Researcher: The starting design is an antibody Fv against a bacterial PaaI family thioesterase. How does it sit on its target?

Target: MENPSLPDLENWNPGADPLMQTMGFVRLLATDPEEGRACVEFEAKRHQCHSGNVIQGGFVTGWIDNAMATAVLLKTDFERVVMSLEIKVSFYRATNPGRVVAEGWVERIGKRTAFTAGLLRTPEGEILARATSTIMLGSAGK

Starting design: VH: QVQLVQSGAEVKKPGASVKVSCKAFGYTSTLYYIHWVRQAPGQGLEWVGWIKPKNGKTNYAQKFQGRVTMTRDTSISTAYMELSRLRSDDTAVYYCARDDGKVLGLAIWGQGTMVTVSS VL: DIQMTQSPSSVSASVGDRVTIACRASESVGYRLNWYQQRPGKAPQLLIYAADYLLSGVPSRFSGSGSGTDFTLTINSLQPEDFATYYCQQWYSSPQTFGGGTKLEIK

Computed backbone of the complex, before any changes:
Amino acid sequence: MENPSLPDLENWNPGADPLMQTMGFVRLLATDPEEGRACVEFEAKRHQCHSGNVIQGGFVTGWIDNAMATAVLLKTDFERVVMSLEIKVSFYRATNPGRVVAEGWVERIGKRTAFTAGLLRTPEGEILARATSTIMLGSAGK
Amino acid sequence: QVQLVQSGAEVKKPGASVKVSCKAFGYTSTLYYIHWVRQAPGQGLEWVGWIKPKNGKTNYAQKFQGRVTMTRDTSISTAYMELSRLRSDDTAVYYCARDDGKVLGLAIWGQGTMVTVSS
Amino acid sequence: DIQMTQSPSSVSASVGDRVTIACRASESVGYRLNWYQQRPGKAPQLLIYAADYLLSGVPSRFSGSGSGTDFTLTINSLQPEDFATYYCQQWYSSPQTFGGGTKLEIK
Repeated sequence: MENPSLPDLENWNPGADPLMQTMGFVRLLATDPEEGRACVEFEAKRHQCHSGNVIQGGFVTGWIDNAMATAVLLKTDFERVVMSLEIKVSFYRATNPGRVVAEGWVERIGKRTAFTAGLLRTPEGEILARATSTIMLGSAGK
Repeated sequence: QVQLVQSGAEVKKPGASVKVSCKAFGYTSTLYYIHWVRQAPGQGLEWVGWIKPKNGKTNYAQKFQGRVTMTRDTSISTAYMELSRLRSDDTAVYYCARDDGKVLGLAIWGQGTMVTVSS
Repeated sequence: DIQMTQSPSSVSASVGDRVTIACRASESVGYRLNWYQQRPGKAPQLLIYAADYLLSGVPSRFSGSGSGTDFTLTINSLQPEDFATYYCQQWYSSPQTFGGGTKLEIK
């Protein structure tokens, strides 16, 4: 596989990434490079529950983190490496197995740092959790 | 509210080249891809390729490799498609199209440019 | 190249009818499947993206379904403006490819 310095539609396939497969990636629902916004659908699975039918908060956090990081990757045209420095999540409702949608967007971006917000919702629009993140921006190829 | 406006119809002889323009109006960006899709009379849609205005990177369908060149001038928000060594089966309407930045599909289309290749 | 096969190639129907159009990919395209409507003499218009999401402003009588290799577009209660040609398109791999089209004609 070649080492793309600038991705295109052909080279950006989250479904082929083993990490995204582990996270339960289903599909991209929206990408907005100009605004820095992403919507990503995941499948929340029974084995990710910590009790009864409630998904462990770490997976909820991971889904929203993915969407927020993806928003920054889009905004920077994949020319920057992104590394989360801080993620804060408020859990509003239990997340159950099934389809979930993670949304992330850039609120502010500078030379070295991006500030993002995000949420997890059901496909029908019920908000399950909200998050913010501070993301460090590095040079591509590090 | 992006609008794509294309150059006018062209009549060419076999072996010539044609260059079609696609100018974007409204809120525009260089981060989106401009796609070119053609449609021969009475036929279906055929993807030719795309260009990314920011950096000029292109991706062409193999069928057109060596005959198509896509370029852009970001100062006037215009993309171009040039097709060389024209044949009669290149007669088609050529469309430019792009997404609106919120969906993963070609939501915004130009009006099309008829290119006729005849002797 | 991923080949997209639409069926039927044409269908004759009446206002109020339900029509289903099939699209099959030669290999999996996941959910990277879009549907377009093209009225005579006009550019195509996006109807559905990500296999089953309606573009804003598209009437709810349109619906999409499927994933992987088998997809359908359904139009419930046809209206006069729905008589057009419909195309599926995959963008999973280059070259992006369209189905051959399905022409929907008034009976």

Modeller: Every structure and binding effect here is a computed prediction, with nothing measured in an assay. Residues are numbered sequentially along each chain, not by an antibody scheme.

Heavy Lys52, Lys54 and Lys57 form salt bridges to the target's acidic Asp77, Glu79 and Asp8. Heavy Leu31 and Tyr32 lie against target Pro33, and heavy Leu104 against target Leu28 and Thr31. The light chain gathers around target Arg27 and also reaches target Leu9, Trp12 and Asn13.

Researcher: The first mutant changes heavy lysine 102 to arginine and light tyrosine 92 to aspartate. The lysine grazes target residues 29 to 32, and the tyrosine hydrogen-bonds to target Asn13. Is it predicted to outperform the start?

Modeller: No, it is predicted to do far worse, and no reliable pose emerges. Losing the tyrosine's bond or adding a negative charge near an acidic target could be responsible, but the two replacements cannot be separated.

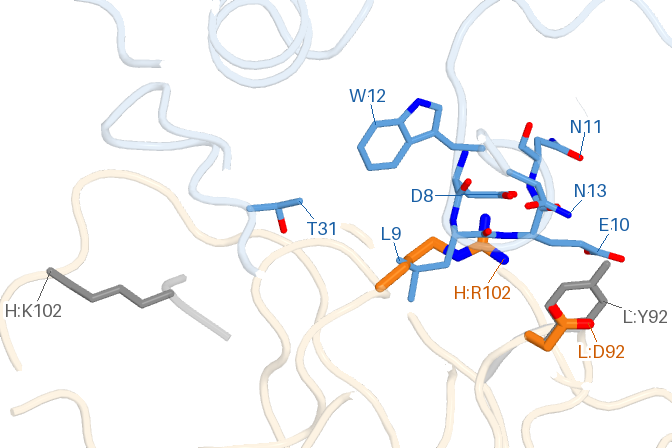
Heavy lysine 102 to arginine and light tyrosine 92 to aspartate, overlaid on the earlier pose, with old side chains gray, new ones orange and target residues, including Asn13 and Thr31, blue. Each close-up shows one of several predicted models, with close polar atoms joined by dashes; some don't hold up in repeat predictions, and the text doesn't count them.

Researcher: Light Tyr49, in the framework, only brushes target Leu29. Does changing light tyrosine 49 to glutamate weaken the interaction?

Modeller: Yes, predicted binding weakens sharply, and the antibody cannot be placed with confidence. So slight a contact hardly explains that; the ring may support the neighbouring loops.

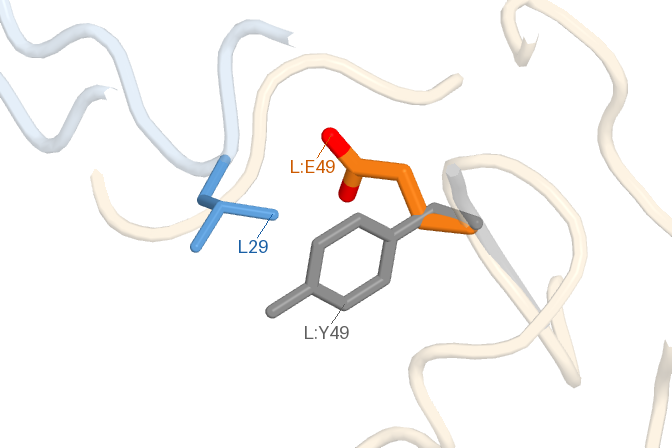
Light tyrosine 49 to glutamate, overlaid on the earlier pose beside target Leu29.

Researcher: Heavy Asn55 has no lasting contact with the target. Describe the change in predicted affinity from heavy asparagine 55 to tyrosine.

Modeller: Predicted affinity rises, and this replacement is carried forward. The tyrosine hydrogen-bonds to target Glu79, probably thanks to its longer reach. Elsewhere, heavy Ser29 meets target Glu34, heavy Leu104 meets target Leu29 and light Tyr53 bonds to target Glu41, while light Tyr92 releases target Asn13.

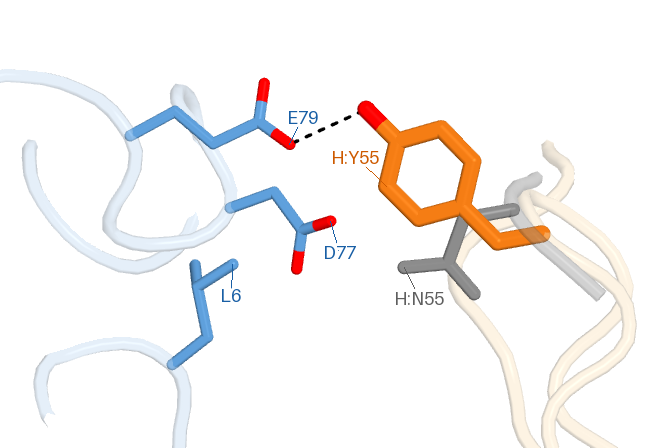
Heavy asparagine 55 to tyrosine, with target Leu6, Asp77 and Glu79.

Researcher: Heavy Lys54 forms salt bridges with target Asp77 and Glu79. How would heavy lysine 54 to glycine change engagement?

Modeller: Modelled engagement becomes much weaker, with no dependable pose. Glycine has no side chain to pair with those acids and may also loosen the loop.

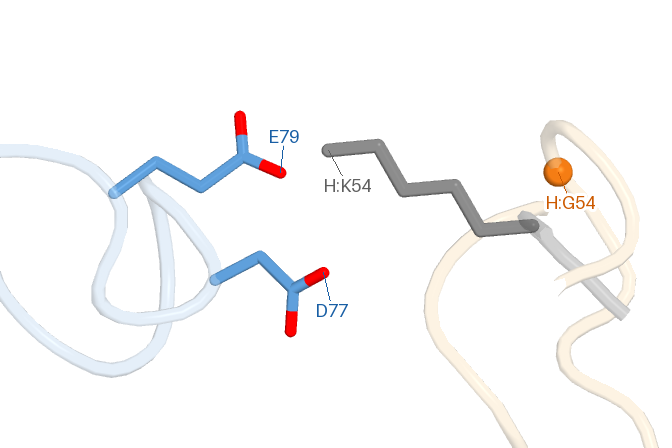
Heavy lysine 54 to glycine, with target Asp77 and Glu79.

Researcher: Heavy Leu104, in CDR-H3, rests on target Leu28, Leu29 and Thr31. Is heavy leucine 104 to methionine favourable?

Modeller: It is predicted to be neutral, so leucine stays. Methionine adds contact with target Ala30 and a backbone hydrogen bond with target Leu29, but either hydrophobic side chain seems to cover this strand adequately.

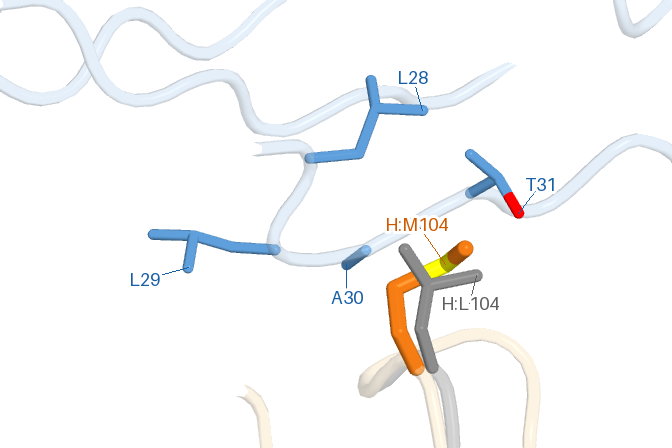
Heavy leucine 104 to methionine, with target Leu28 through Thr31.

Researcher: Heavy Leu31 touches target Pro33 and Asp77, and light Trp91 touches target Leu9. Does heavy leucine 31 to lysine with light tryptophan 91 to arginine beat the best design so far?

Modeller: No, its prediction is far worse. The lysine bonds to the backbone of target Lys75, while the arginine finds no stable partner. Uncovering hydrophobic target Leu9 is a plausible cost, though this pair alone cannot assign blame.

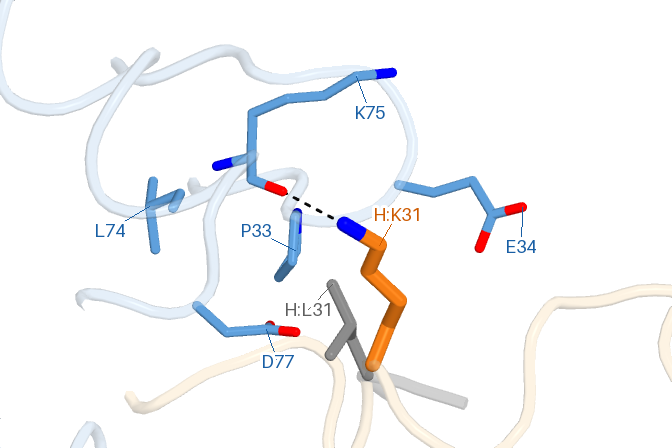
Heavy leucine 31 to lysine, with target Pro33, Lys75 and Asp77.

Researcher: Heavy Asp99, in CDR-H3, makes no persistent target contact. Does heavy aspartate 99 to arginine weaken the interaction?

Modeller: No, the predicted interaction tightens, and the arginine is kept. It hydrogen-bonds to both the backbone and side chain of target Thr31. Heavy Lys102 also settles against target Ala30 and Asp32 and forms a backbone bond with target Thr31, although the heavy Ser29 contact and light Tyr53's bond to target Glu41 lapse. Arginine's length and positive charge probably suit this acidic neighbourhood.

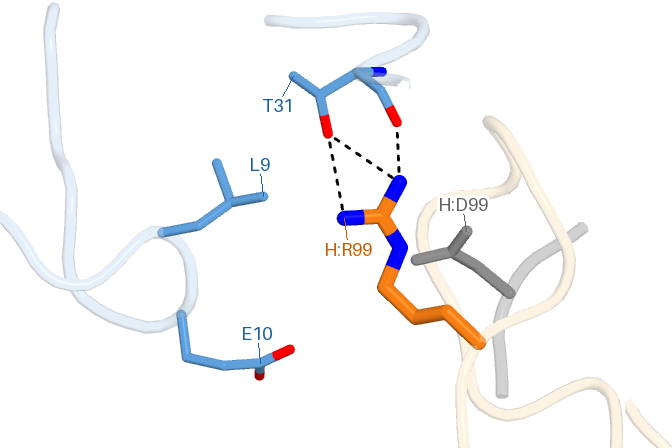
Heavy aspartate 99 to arginine, with target Leu9, Glu10 and Thr31.

Researcher: Heavy Leu31 still lies against target Pro33 and Asp77. What happens to predicted affinity with heavy leucine 31 to lysine alone?

Modeller: It holds steady, and leucine stays. The lysine touches target Pro33 and bonds to the backbones of target Pro33 and Lys75, while heavy Tyr55 reaches target Glu2. This apparently even trade points to light Arg91 as the trouble in the earlier pair, although the background has since changed.

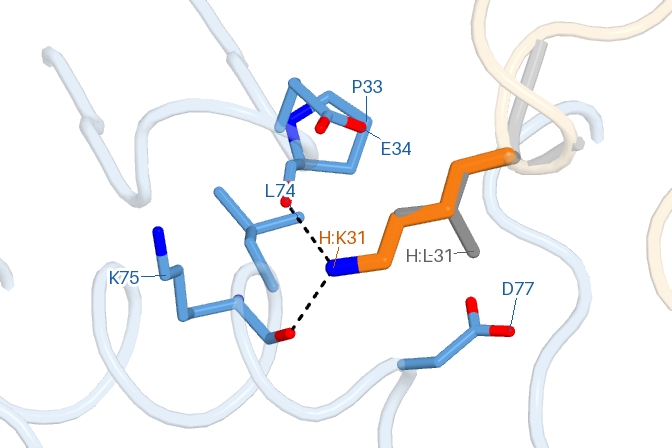
Heavy leucine 31 to lysine, with target Pro33, Glu34, Leu74, Lys75 and Asp77.

Researcher: Heavy Tyr27 leans on target Glu34 and hydrogen-bonds to it. How would heavy tyrosine 27 to histidine alter engagement?

Modeller: Computed engagement is essentially unchanged, so tyrosine remains. Histidine loses the bond but keeps the packing, suggesting that a ring against target Glu34 is enough.

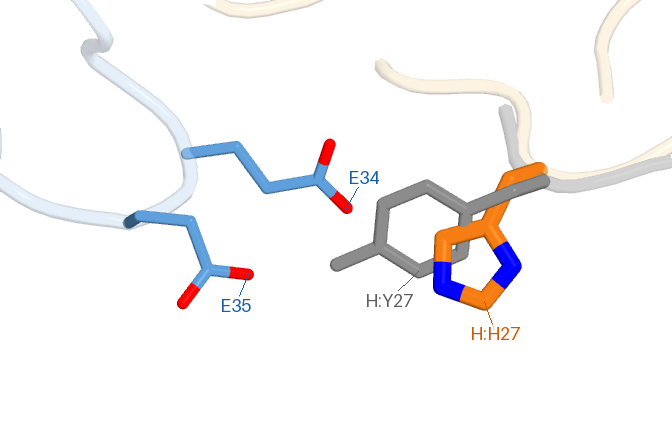
Heavy tyrosine 27 to histidine, with target Glu34 and Glu35.

Researcher: Heavy Tyr33 covers target Asp8 through Glu10 and bonds to the backbone of target Leu9. Light Ala50's backbone bonds to target Arg27. Is heavy tyrosine 33 to proline with light alanine 50 to tyrosine favourable?

Modeller: No, it is predicted to be strongly unfavourable. Light Tyr50 keeps its backbone bond and adds contacts along target Arg27 through Leu29, but the proline touches only target Glu10. Heavy Leu104 loses target Leu28 and Thr31, and heavy Lys102 loses target Asp32. The missing ring may be costly, or the new one may crowd CDR-H3.

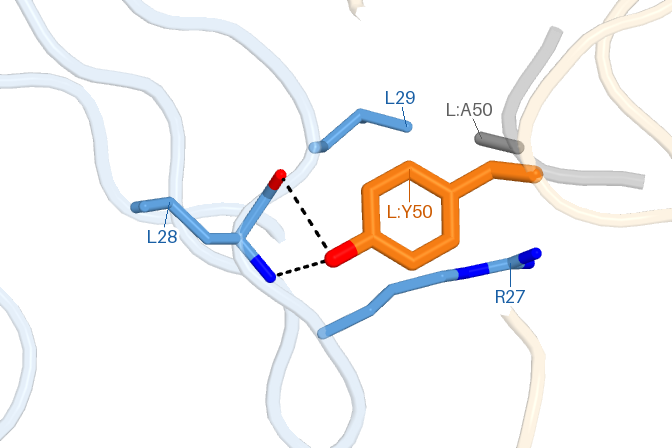
Light alanine 50 to tyrosine, with target Arg27, Leu28 and Leu29.

Researcher: Light Tyr49 still only skims target Leu29. Does light tyrosine 49 to asparagine outperform the best design so far?

Modeller: No, it is predicted to fall far short. Asparagine skims the same residue, but heavy Lys102 loses its hold on target Ala30 through Asp32. As with glutamate, I suspect the loops miss the ring's support.

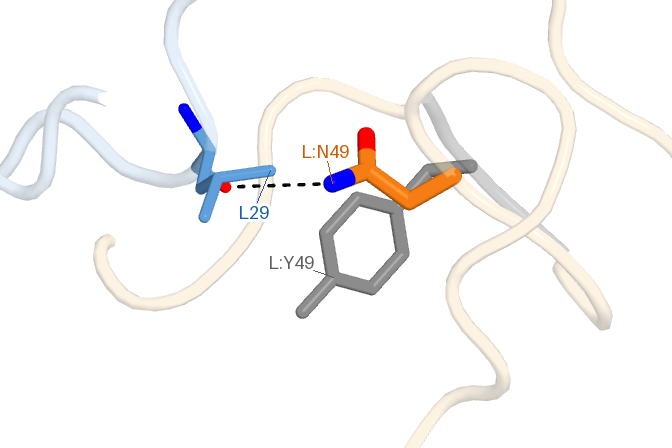
Light tyrosine 49 to asparagine, with target Leu29.

Researcher: Light Arg32 bonds to the backbone of target Trp12. Does light arginine 32 to asparagine, together with light tyrosine 49 to proline at that marginal contact with target Leu29, weaken the interaction?

Modeller: Yes, the modelled interaction weakens. The asparagine bonds to target Asn13, the proline has no consistent contact, and heavy Lys102 again lets go. Heavy His35 and Arg99 gain packing against target Glu10, and light Trp91's backbone bonds to target Asn11. These gains may partly offset the lost ring, but neither replacement is isolated.

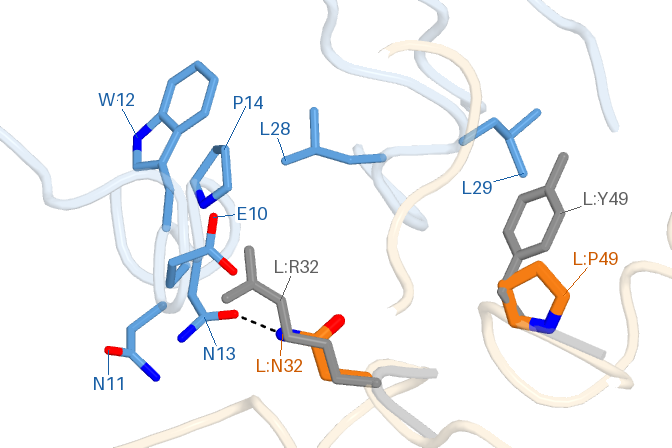
Light arginine 32 to asparagine and light tyrosine 49 to proline, with target Trp12, Asn13 and Leu29.

Researcher: Heavy His35 hydrogen-bonds to target Glu10. Describe the effect of heavy histidine 35 to arginine on predicted affinity.

Modeller: Predicted affinity falls, even though arginine forms a salt bridge with target Glu10. The contacts do not explain this; the longer side chain may fit poorly at the base of the loop.

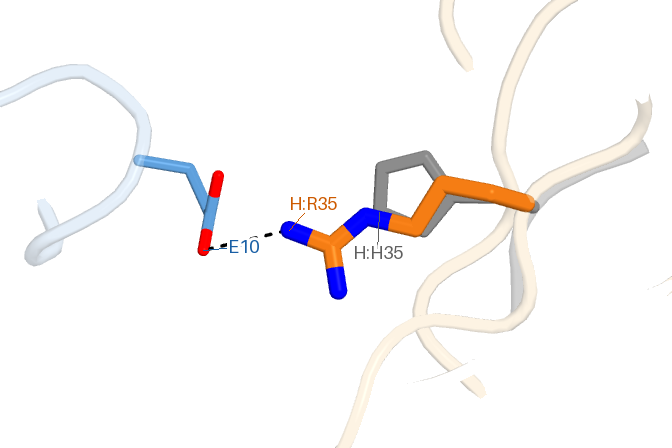
Heavy histidine 35 to arginine, with target Glu10.

Researcher: Heavy Arg99 bonds to target Thr31. How would heavy arginine 99 to threonine affect engagement?

Modeller: Predicted engagement weakens. Threonine makes no lasting contact, and heavy Lys102 loses target Ala30 through Asp32. It is probably too short to span the gap.

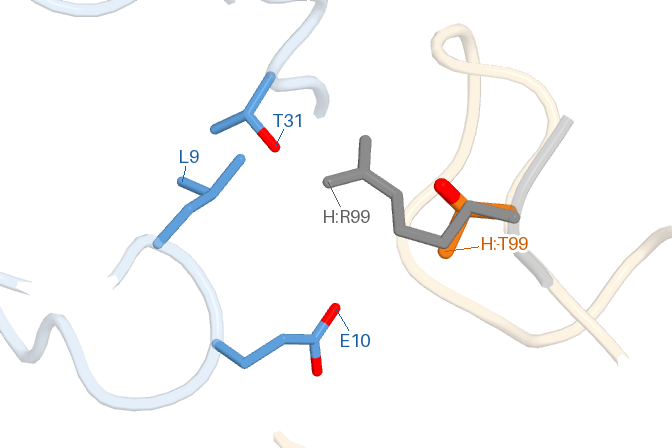
Heavy arginine 99 to threonine, with target Leu9, Glu10 and Thr31.

Researcher: Heavy Tyr27 packs against and bonds to target Glu34, which heavy Ser29 just grazes. Is heavy tyrosine 27 to glycine with heavy serine 29 to valine favourable?

Modeller: No, the prediction is unfavourable. Neither new residue holds on to the target, and heavy Lys102 loses its backbone bond with target Thr31. That fits a need for a ring at heavy position 27, though valine may contribute.

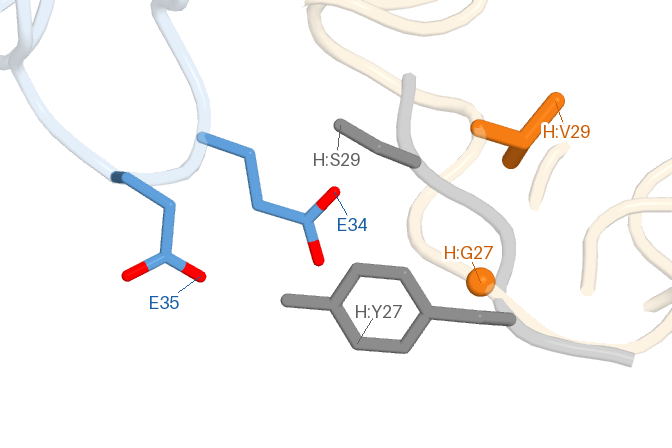
Heavy tyrosine 27 to glycine and heavy serine 29 to valine, with target Glu34 and Glu35.

Researcher: Returning to heavy Arg99 and its bonds with target Thr31, does heavy arginine 99 to tyrosine surpass the best design so far?

Modeller: No, it is computed to be much worse. The ring rests on target Leu9, but the bonds to target Thr31 disappear, along with heavy Lys102's contacts. Bulk apparently cannot replace arginine's charge and flexible, hydrogen-bonding reach.

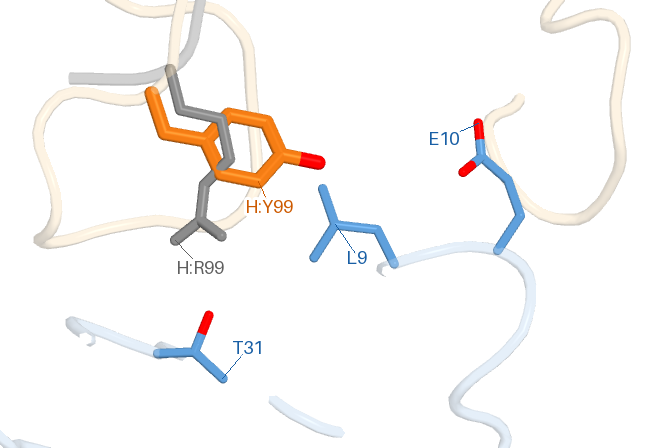
Heavy arginine 99 to tyrosine, with target Leu9, Glu10 and Thr31.

Researcher: Heavy Tyr32 bonds to target Asp32 and lies on target Pro33 and Glu34, while heavy Leu104 covers target Leu28 through Thr31. Does heavy tyrosine 32 to tryptophan with heavy leucine 104 to methionine weaken the interaction?

Modeller: No, the predicted interaction tightens, and both are kept. Tryptophan spans target Asp32 through Glu34 and bonds to that glutamate, while methionine covers the same residues as leucine. Heavy Ser29 regains target Glu34 and light Tyr53 regains target Glu41. Heavy Lys102 loses its contacts, so they appear dispensable here. Methionine's earlier neutrality suggests that the broader ring helps, but no mutant isolates tryptophan.

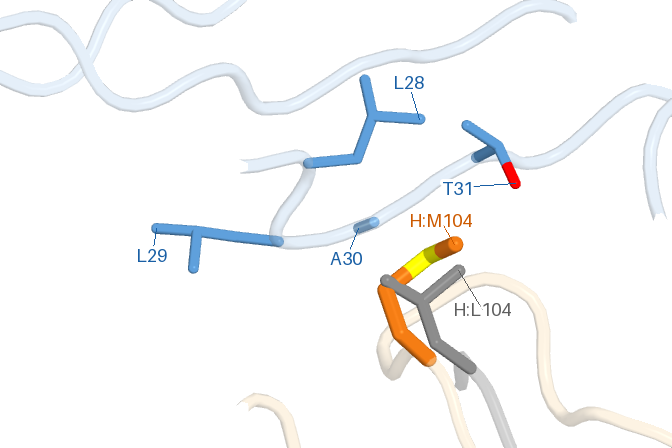
Heavy leucine 104 to methionine, with target Leu28, Leu29, Ala30 and Thr31.

Researcher: Which design is best overall?

Modeller: The one carrying heavy asparagine 55 to tyrosine, aspartate 99 to arginine, tyrosine 32 to tryptophan and leucine 104 to methionine, with the light chain unchanged. It is predicted to bind far better than the start, and its interface is modelled with confidence.

Final design: VH: QVQLVQSGAEVKKPGASVKVSCKAFGYTSTLWYIHWVRQAPGQGLEWVGWIKPKYGKTNYAQKFQGRVTMTRDTSISTAYMELSRLRSDDTAVYYCARRDGKVMGLAIWGQGTMVTVSS VL: DIQMTQSPSSVSASVGDRVTIACRASESVGYRLNWYQQRPGKAPQLLIYAADYLLSGVPSRFSGSGSGTDFTLTINSLQPEDFATYYCQQWYSSPQTFGGGTKLEIK

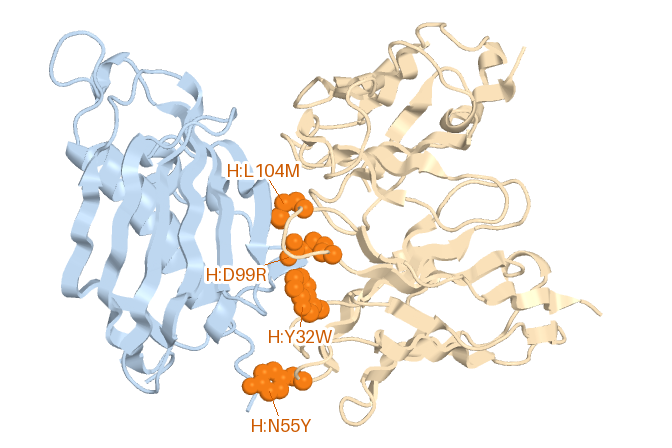
The whole final complex, with the target pale blue, the binder pale orange and side chains that differ from the start as orange spheres.

Researcher: What does this target want from a binder?

Modeller: The predictions favour well-placed positive charges facing its acids: heavy Lys52 and Lys54 at the target's Asp77 and Glu79 patch, heavy Lys57 at target Asp8, and heavy Arg99, which in the final design pairs with target Glu10 while bonding to target Thr31. They favour aromatic rings that also hydrogen-bond: heavy Trp32 at target Glu34, heavy Tyr33 at target Leu9 and heavy Tyr55 at target Glu79. Heavy position 104 suits leucine or methionine against the target strand, while light Tyr31, Asp52 and Tyr53 surround target Arg27.

They disfavour stripping heavy Lys54, exchanging heavy Arg99 for a short or aromatic residue, and replacing light Tyr49, however little it touches. Paired replacements also suggest keeping rings at heavy positions 27 and 33 and light position 91. An added contact is not enough by itself: arginine at heavy position 35 gains a salt bridge and still lowers predicted affinity.